A nanobody against a Planctomycetia carboxypeptidase regulatory-like domain

The surface this nanobody covers is made of several beta strands and the loops around them, on a carboxypeptidase regulatory-like domain-containing protein from Planctomycetia. The strands expose methionine and isoleucine side chains among charged neighbours, and a proline-rich loop lies alongside. All structures and binding outcomes described here are computed predictions, and none has been measured experimentally.

The target sequence is: MTSCKYNPGLLSLLAILAVSALGCAEEDYGDLGKVTGVVTMDGQPYPGAMITFTPSEGRPSKGITDQSGNYELIYIRDTKGAEPGQHRVMITTVPPDQPDNYSGPKFKDPIPSKYNLRSELTENVVLGPNEFNFDLKK

The starting nanobody is: QLQLVESGGGLVQAGGSMRLSCAASGTIDDYVMGWHRQAPGKQRELVAKIFYRTTLYDDSVKGRFTISRDNTKNTVYLQMNSLKVEDTAVYYCAALDIDNLKLLYWGQGTQVTVSS

Structure prediction before any mutation:
């Protein structure tokens, strides 16, 4: 919600809760769209995924999912968001950090190739907020 | 080649707090940064990871430890509160290149000892 409004004549349920947002503060994304969402695998939150949005021209944006599967995209350094337009979306698992002398099982990314290296996912980013959720199927 | 140097370890009583630092020799912008620990006779295990504002924690430290970063100083921190004897370990900083997920760098570690 990027708009701020004062309505002194009405304090409905939504207006009371939304009026608590009087004097709203929202981060400025400039010419970029804000991108957030949730990644699940077979309906369960999938932590530790890397999400890459690659536009046809321009700079990719990347994020990592947290414990609840939530992600936000980073464009460059401290600049958040993604360029407006069509993006190819690739979702991979951040591999475990293994010491050089690790002798256990090799990591095998459980995310199927159709979301991964051979991704078929696309999304269109607009200026302002975007929420893109991905429910991956094994 | 990214070099990582941990500091801030030492001896602390159970229930106490300690803050670890990991200084990188270059920018950490494009790295998934993390802390791992290795107790005597055990394998190295994940403690926490961070990429910008996104964090992940092992269940054993969730709610007690906080990973954070300062990109202007190329430094990652681990704030450890409510320490337990079981937290005794060598703590290692790790950096994984997000653009090349095979490039992984480790620090030399800092000892944390929690006494009862």
């Amino acid at each position: 919600m990027t708009s701020c409004k004062y309505n002194p004549g009405l304090l409905s349920l939504l207006a009371i809760l939304a009026v608590s947002a009087l004097g709203c503060a929202e981060e400025d994304y400039g010419d970029l769209g804000k991108v957030t969402g949730v990644v699940t695998m077979d309906g369960q939150p999938y932590p530790g995924a890397m999400i890459t949005f690659t536009p046809s021209e321009g700079r990719p944006s990347k994020g990592i999912t947290d414990q609840s599967g939530n992600y936000e995209l980073i464009y460059i350094r401290d600049t958040k968001g993604a360029e407006p337009g069509q993006h190819r979306v690739m979702i991979t698992t951040v591999p475990p950090d293994q010491p050089d002398n690790y002798s256990g099982p090799k990591f095998k990314d459980p995310i199927p190739s159709k979301y991964n290296l051979r991704s078929e996912l696309t999304e269109n980013v607009v200026l302002g907020p975007n929420e893109f959720n991905f429910d991956l199927k094994k | 080649q990214l070099q990582l140097v941990e500091s801030g370890g030492g001896l602390v009583q159970a229930g106490g707090s300690m803050r670890l630092s990991c200084a990188a020799s270059g920018t950490i912008d494009d790295y998934v940064m993390g802390w791992h620990r290795q107790a005597p006779g055990k394998q190295r295990e994940l403690v926490a990871k961070i990429f910008y504002r996104t964090t992940l924690y092992d269940d054993s430290v969730k709610g007690r430890f906080t990973i954070s970063r300062d990109n202007t100083k190329n430094t990652v921190y681990l704030q450890m509160n409510s320490l337990k004897v079981e937290d005794t370990a060598v703590y290692y900083c790790a950096a994984l290149d997000i653009d090349n997920l095979k490039l992984l760098y480790w620090g030399q570690g800092t000892q944390v000892t929690v006494s009862s």

Residues are numbered sequentially along each chain, without an antibody numbering scheme. Every swap is in the binder, and each candidate is made from the best design so far and compared with it.

The first candidate, D29P+L101W, is predicted to diminish binding greatly. In CDR1, Asp29 forms a salt bridge with target Arg77, which proline only grazes. In CDR3, Trp101 keeps the leucine's contacts with target Met50 and Pro95 and adds Thr93 and Val94, while binder Ile98 leaves target Lys62. The lost charge pair and proline's constraint on the backbone are plausible causes, but the swaps are not separated here.

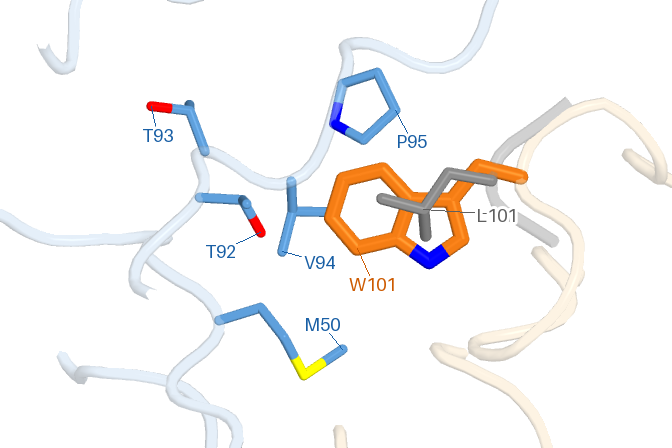
The L101W swap, with the old side chain in gray and the new one in orange, beside target Met50 and Thr92 to Pro95 in blue. Only one of the repeated predictions is pictured each time, with dashes for its possible hydrogen bonds; the description keeps to bonds found in a majority of the models.

Y57T+D99N is predicted to boost binding, and both swaps are carried forward. Position 57 in CDR2 makes a backbone hydrogen bond to target Gln67 with either side chain. In CDR3, the salt bridge from Asp99 to target Lys62 becomes a hydrogen bond from asparagine. Elsewhere, binder Phe51 gains contact with target Ile74, and binder Arg53 pairs with target Glu72. The benefit may come from a better seating of CDR2, though neither swap can be credited alone.

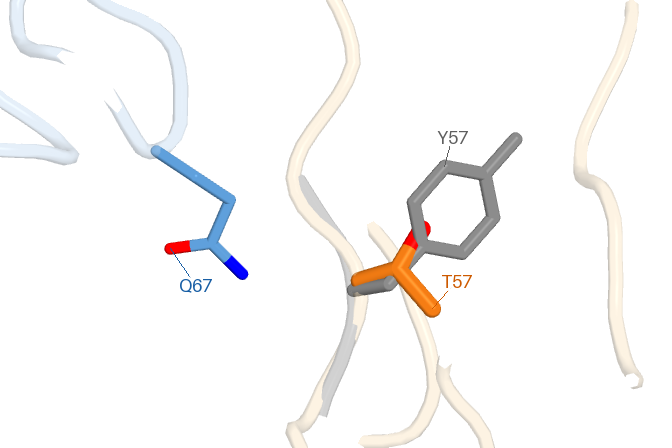
The Y57T swap beside target Gln67.

With D29S+L56Y, binding is predicted to diminish. The short, neutral Ser29 gives up the salt bridge to target Arg77 and finds no stable partner. In CDR2, Leu56 lies against target Asp66 and Gln67, whereas tyrosine keeps only Gln67. Binder Arg53 also loses target Glu72, and binder Thr54 loses target Ile64. Either swap could be responsible, and neither is kept.

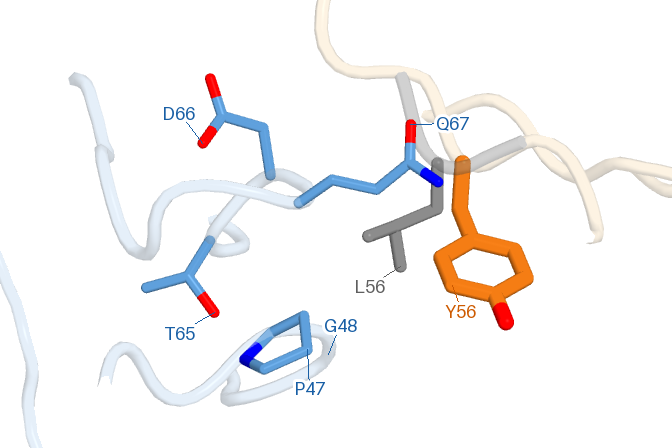
The L56Y swap near target Pro47, Asp66 and Gln67.

T57Q+L96G is predicted to diminish binding sharply. Beforehand, binder Thr57 bonds through its backbone to target Gln67, and Leu96 in CDR3 rests on target Pro95. Afterwards the nanobody cannot be placed reliably on the target, so there are no new contacts to interpret. Glycine removes a nonpolar side chain and may loosen CDR3, but the glutamine could also contribute.

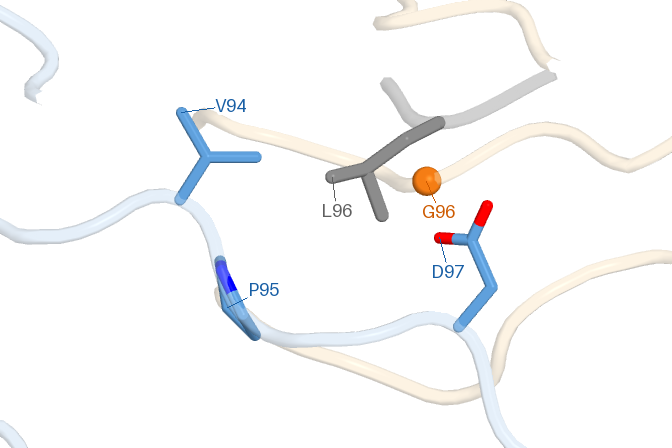
The L96G swap with target Val94, Pro95 and Asp97.

V32I+I98V is predicted to boost binding and becomes the best design so far. In CDR1, Ile32 keeps the valine's contact with target Ile64 and, being a carbon longer, also reaches Val94. In CDR3, the smaller Val98 retains the contact with target Met50 and the backbone hydrogen bond to Lys62, and now nestles against that lysine as well. Together these small changes in volume seem to improve the fit over the strands while preserving nonpolar character.

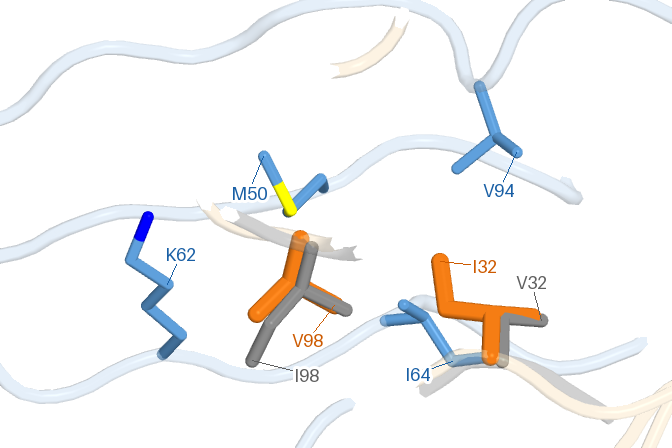
The I98V and V32I swaps among target Met50, Lys62, Ile64 and Val94.

On its own, L56G is predicted to diminish binding greatly. Binder Leu56 at this stage covers target Pro47, Asp66 and Gln67, and glycine holds none of them. Binder Phe51 also parts from target Gly63 and Ile74, and binder Thr57 loses its bond to target Gln67. The leucine therefore appears to help hold the neighbouring parts of CDR2 against the target.

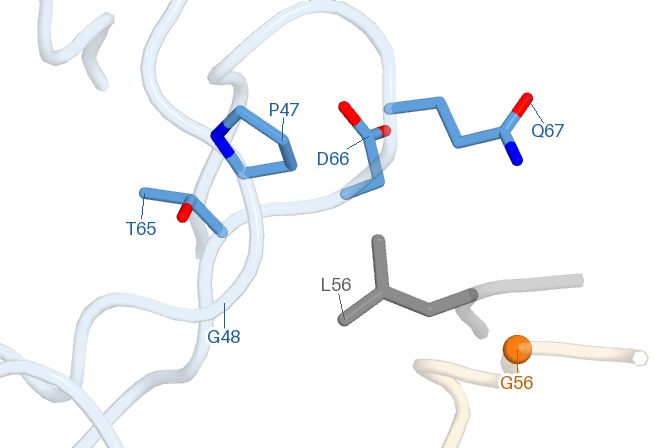
The L56G swap facing target Pro47, Asp66 and Gln67.

L56Q is predicted to diminish binding. Glutamine is close to leucine in size, yet makes no lasting contact with the patch that leucine covers. Binder Phe51 again loses target Gly63 and Ile74, and binder Thr54 loses target Asp66. New contacts from binder Leu101 to target Thr92 and from binder Leu104 to target Gln98 do not compensate. Size alone seems insufficient, perhaps because a polar amide is as well accommodated in water, and Leu56 stays.

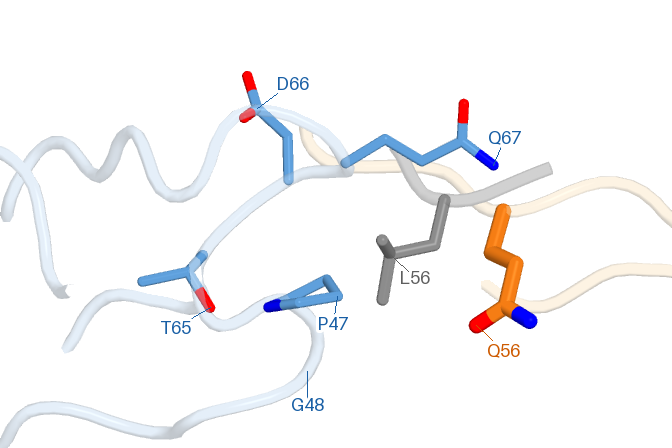
The L56Q swap alongside target Pro47, Asp66 and Gln67.

T57Y+L104V leaves predicted binding about the same and is not adopted. Tyr57 makes the same backbone bond to target Gln67 as threonine, and Val104 in CDR3 touches target Asp97 as leucine does. Binder Trp106 gains a hydrogen bond to the backbone of target Gln98, while binder Asn99 loses its bond to target Lys62. Both swapped positions keep their partners, which may explain the tolerance.

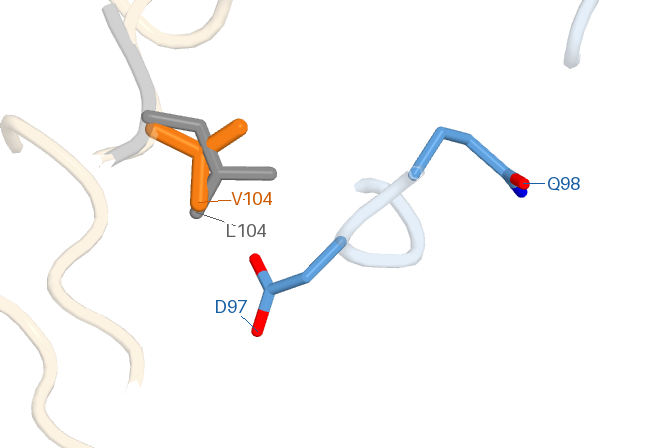
The L104V swap next to target Asp97 and Gln98.

For R53T, predicted binding is essentially unchanged. Arg53 in CDR2 forms a salt bridge with target Glu27, but also lies against the positively charged target Lys80. Threonine gives up both and merely brushes target Glu72. Removing an attraction together with a repulsion may cancel out, and the arginine is retained.

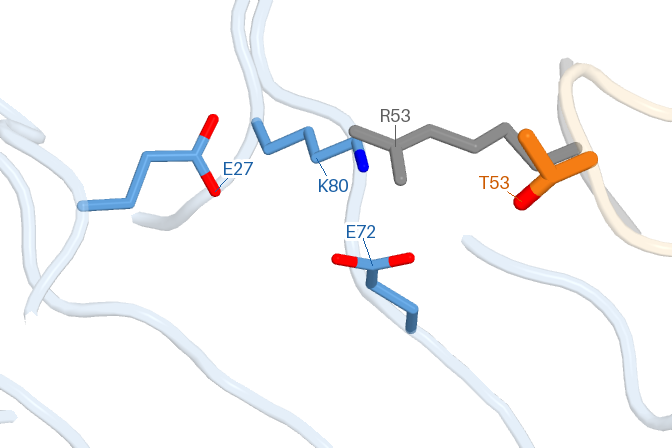
The R53T swap with target Glu27, Glu72 and Lys80.

F51T+L96I is predicted to diminish binding severely. Phe51 in CDR2 spreads over target Gly63, Ile64 and Ile74, and binder Leu96 meets target Pro95, but the candidate has no dependable modelled position on the target. A small, polar threonine is unlikely to replace an aromatic ring on such a nonpolar patch, although this pair alone cannot assign the loss to either swap.

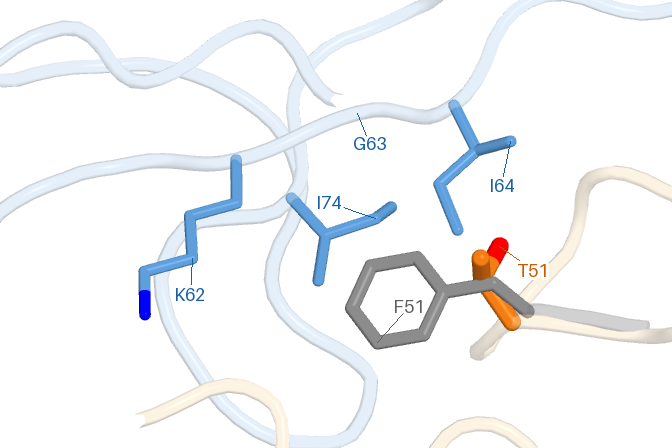
The F51T swap over target Lys62, Gly63, Ile64 and Ile74.

Binding is predicted to diminish with Y52W+L56F. In CDR2, Trp52 keeps the tyrosine's contacts with target Ile74 and Arg77 and adds Asp78, but lacks its hydrogen bond to the Arg77 backbone. Phe56 stays on target Asp66 and Gln67 and trades Pro47 for Gly48 and Thr65. Binder Asn71 also loses a hydrogen bond to target Asp78. The larger rings touch more of the target, possibly at the expense of polar bonds and fit, and neither is kept.

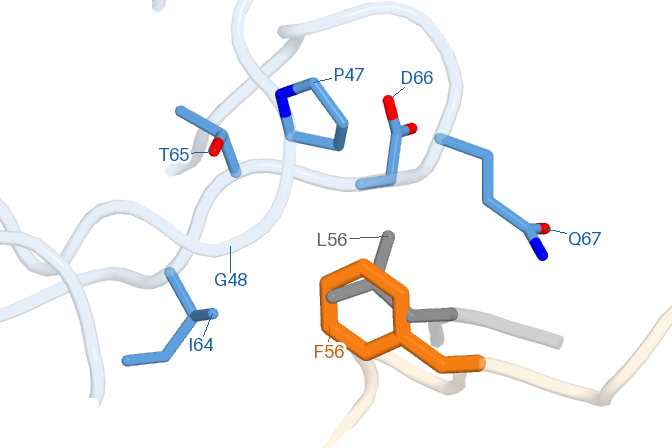
The L56F swap near target Pro47, Gly48 and Ile64 to Gln67.

L96R is predicted to boost binding and is carried forward. Where leucine simply rests on target Pro95, binder Arg96 keeps that contact, donates hydrogen bonds to the backbone of target Pro95 and Pro96, and forms a salt bridge with target Asp97. Binder Trp106 gains a bond to the backbone of target Gln98, although binder Thr57 loses its bond to target Gln67. Arginine probably suits this loop because its stem can lie against proline while its charged tip reaches carbonyl and carboxylate oxygens.

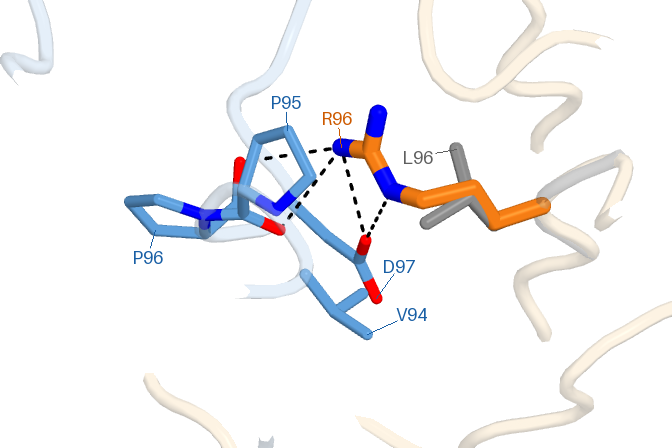
The L96R swap beside target Val94, Pro95, Pro96 and Asp97.

R53Y+L101W makes no appreciable difference to predicted binding and is set aside. Tyr53 exchanges salt bridges with target Glu27 and Glu72 for contact with Ile74 and a bond to the Asp78 backbone. Trp101 extends the leucine's coverage to target Thr92, Thr93 and Val94. Against this, binder His36 and Arg96 lose hydrogen bonds to target Asp97 and Pro95 respectively, so gains and losses may balance. The tolerance of tryptophan here points to D29P as the likelier problem in the first candidate, though the backgrounds differ.

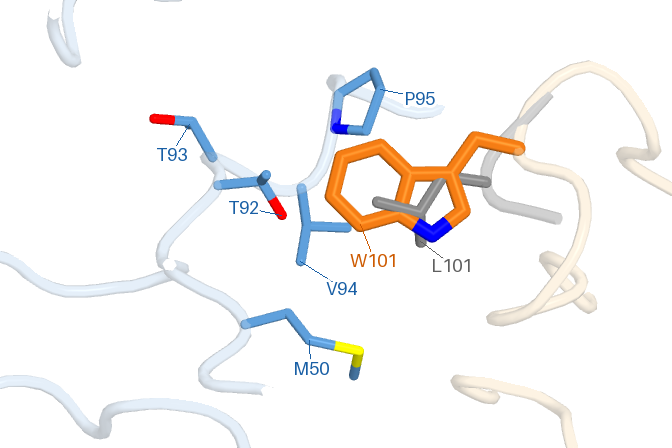
The L101W swap with target Met50, Thr92, Thr93, Val94 and Pro95.

With R53S, predicted binding holds about level. Serine drops the salt bridges to target Glu27 and Glu72, only skimming the latter, and avoids the like charge of target Lys80. Arg53 stays, but the results with threonine, tyrosine and serine suggest that its salt bridges bring little net benefit amid these mixed charges.

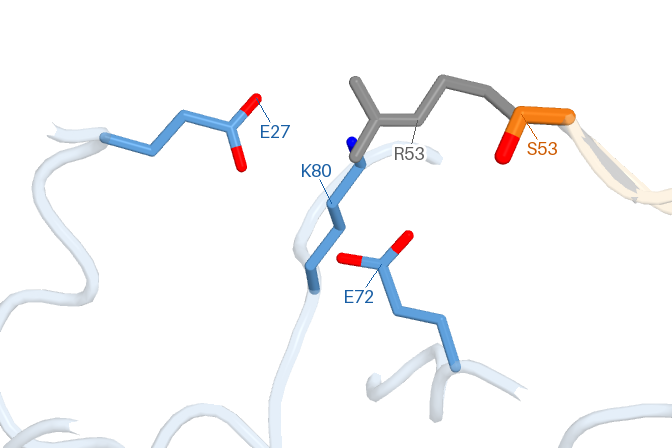
The R53S swap among target Glu27, Glu72 and Lys80.

D30Q is predicted to leave binding much as it is, and is not taken up. Asp30 in CDR1 has only a glancing contact with target Arg59, and glutamine has no consistent partner. The position seems too peripheral for its charge to matter much.

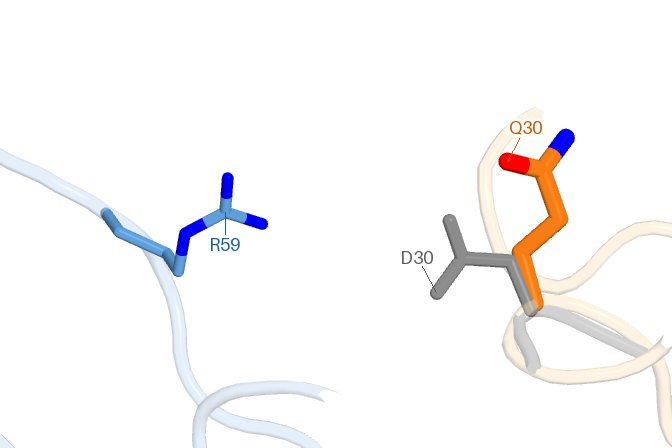
The D30Q swap near target Arg59.

R96I is predicted to diminish binding. Isoleucine touches target Asp97, but cannot make the arginine's salt bridge or its hydrogen bonds to the backbone of target Pro95 and Pro96, which probably explains the decline. This candidate can still be placed on the target, and it differs from the F51T+L96I candidate only in keeping Phe51. That comparison implicates F51T in the earlier loss of a defined complex.

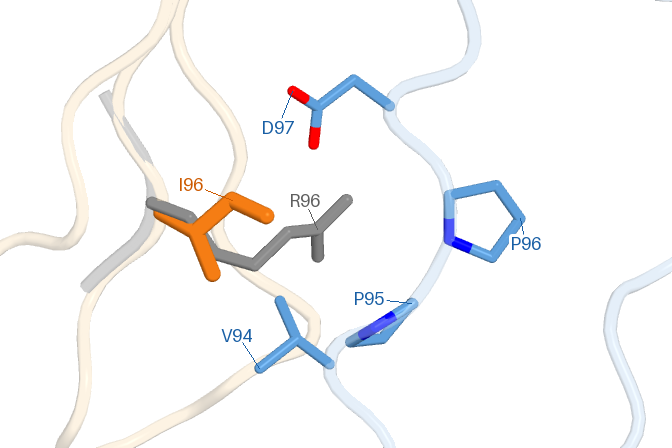
The R96I swap facing target Val94, Pro95, Pro96 and Asp97.

The best design overall carries V32I+Y57T+L96R+I98V+D99N. Together these swaps are predicted to boost binding greatly over the start, and the interface is modelled with confidence.

Its sequence is: QLQLVESGGGLVQAGGSMRLSCAASGTIDDYIMGWHRQAPGKQRELVAKIFYRTTLTDDSVKGRFTISRDNTKNTVYLQMNSLKVEDTAVYYCAARDVNNLKLLYWGQGTQVTVSS

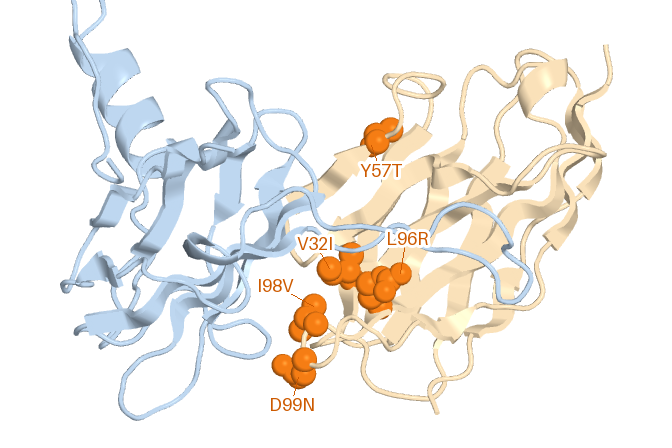
The whole final complex, with the target in pale blue, the binder in pale orange and the side chains that differ from the start as orange spheres.

On this target, the predictions favor closely fitted nonpolar side chains over the strands. These include binder Phe51 on target Gly63, Ile64 and Ile74, and binder Leu56 against target Asp66 and Gln67. Binder Ile32 and Val98, favored as a pair, cover target Ile64, Val94, Met50 and Lys62. At the proline-rich loop the preference is for arginine at binder position 96, engaging the backbone and target Asp97, with framework residues His36 and Trp106 contacting the same loop. Evidence from paired swaps also supports binder Thr57 with Asn99, and keeping binder Asp29 and Tyr52 beside target Arg77.

The predictions argue against threonine at binder position 51, glycine or glutamine at 56, and a purely aliphatic side chain in place of Arg96. Candidates with an aromatic ring at 56, or with proline or serine at 29, also fare worse, though always alongside another swap. Binder positions 30 and 53 accept the alternatives tried, and 57, 101 and 104 appear to allow some latitude. Added bulk that merely touches more of this surface brings no predicted gain, so side chains are better chosen to match the shape and polarity of the patch they cover.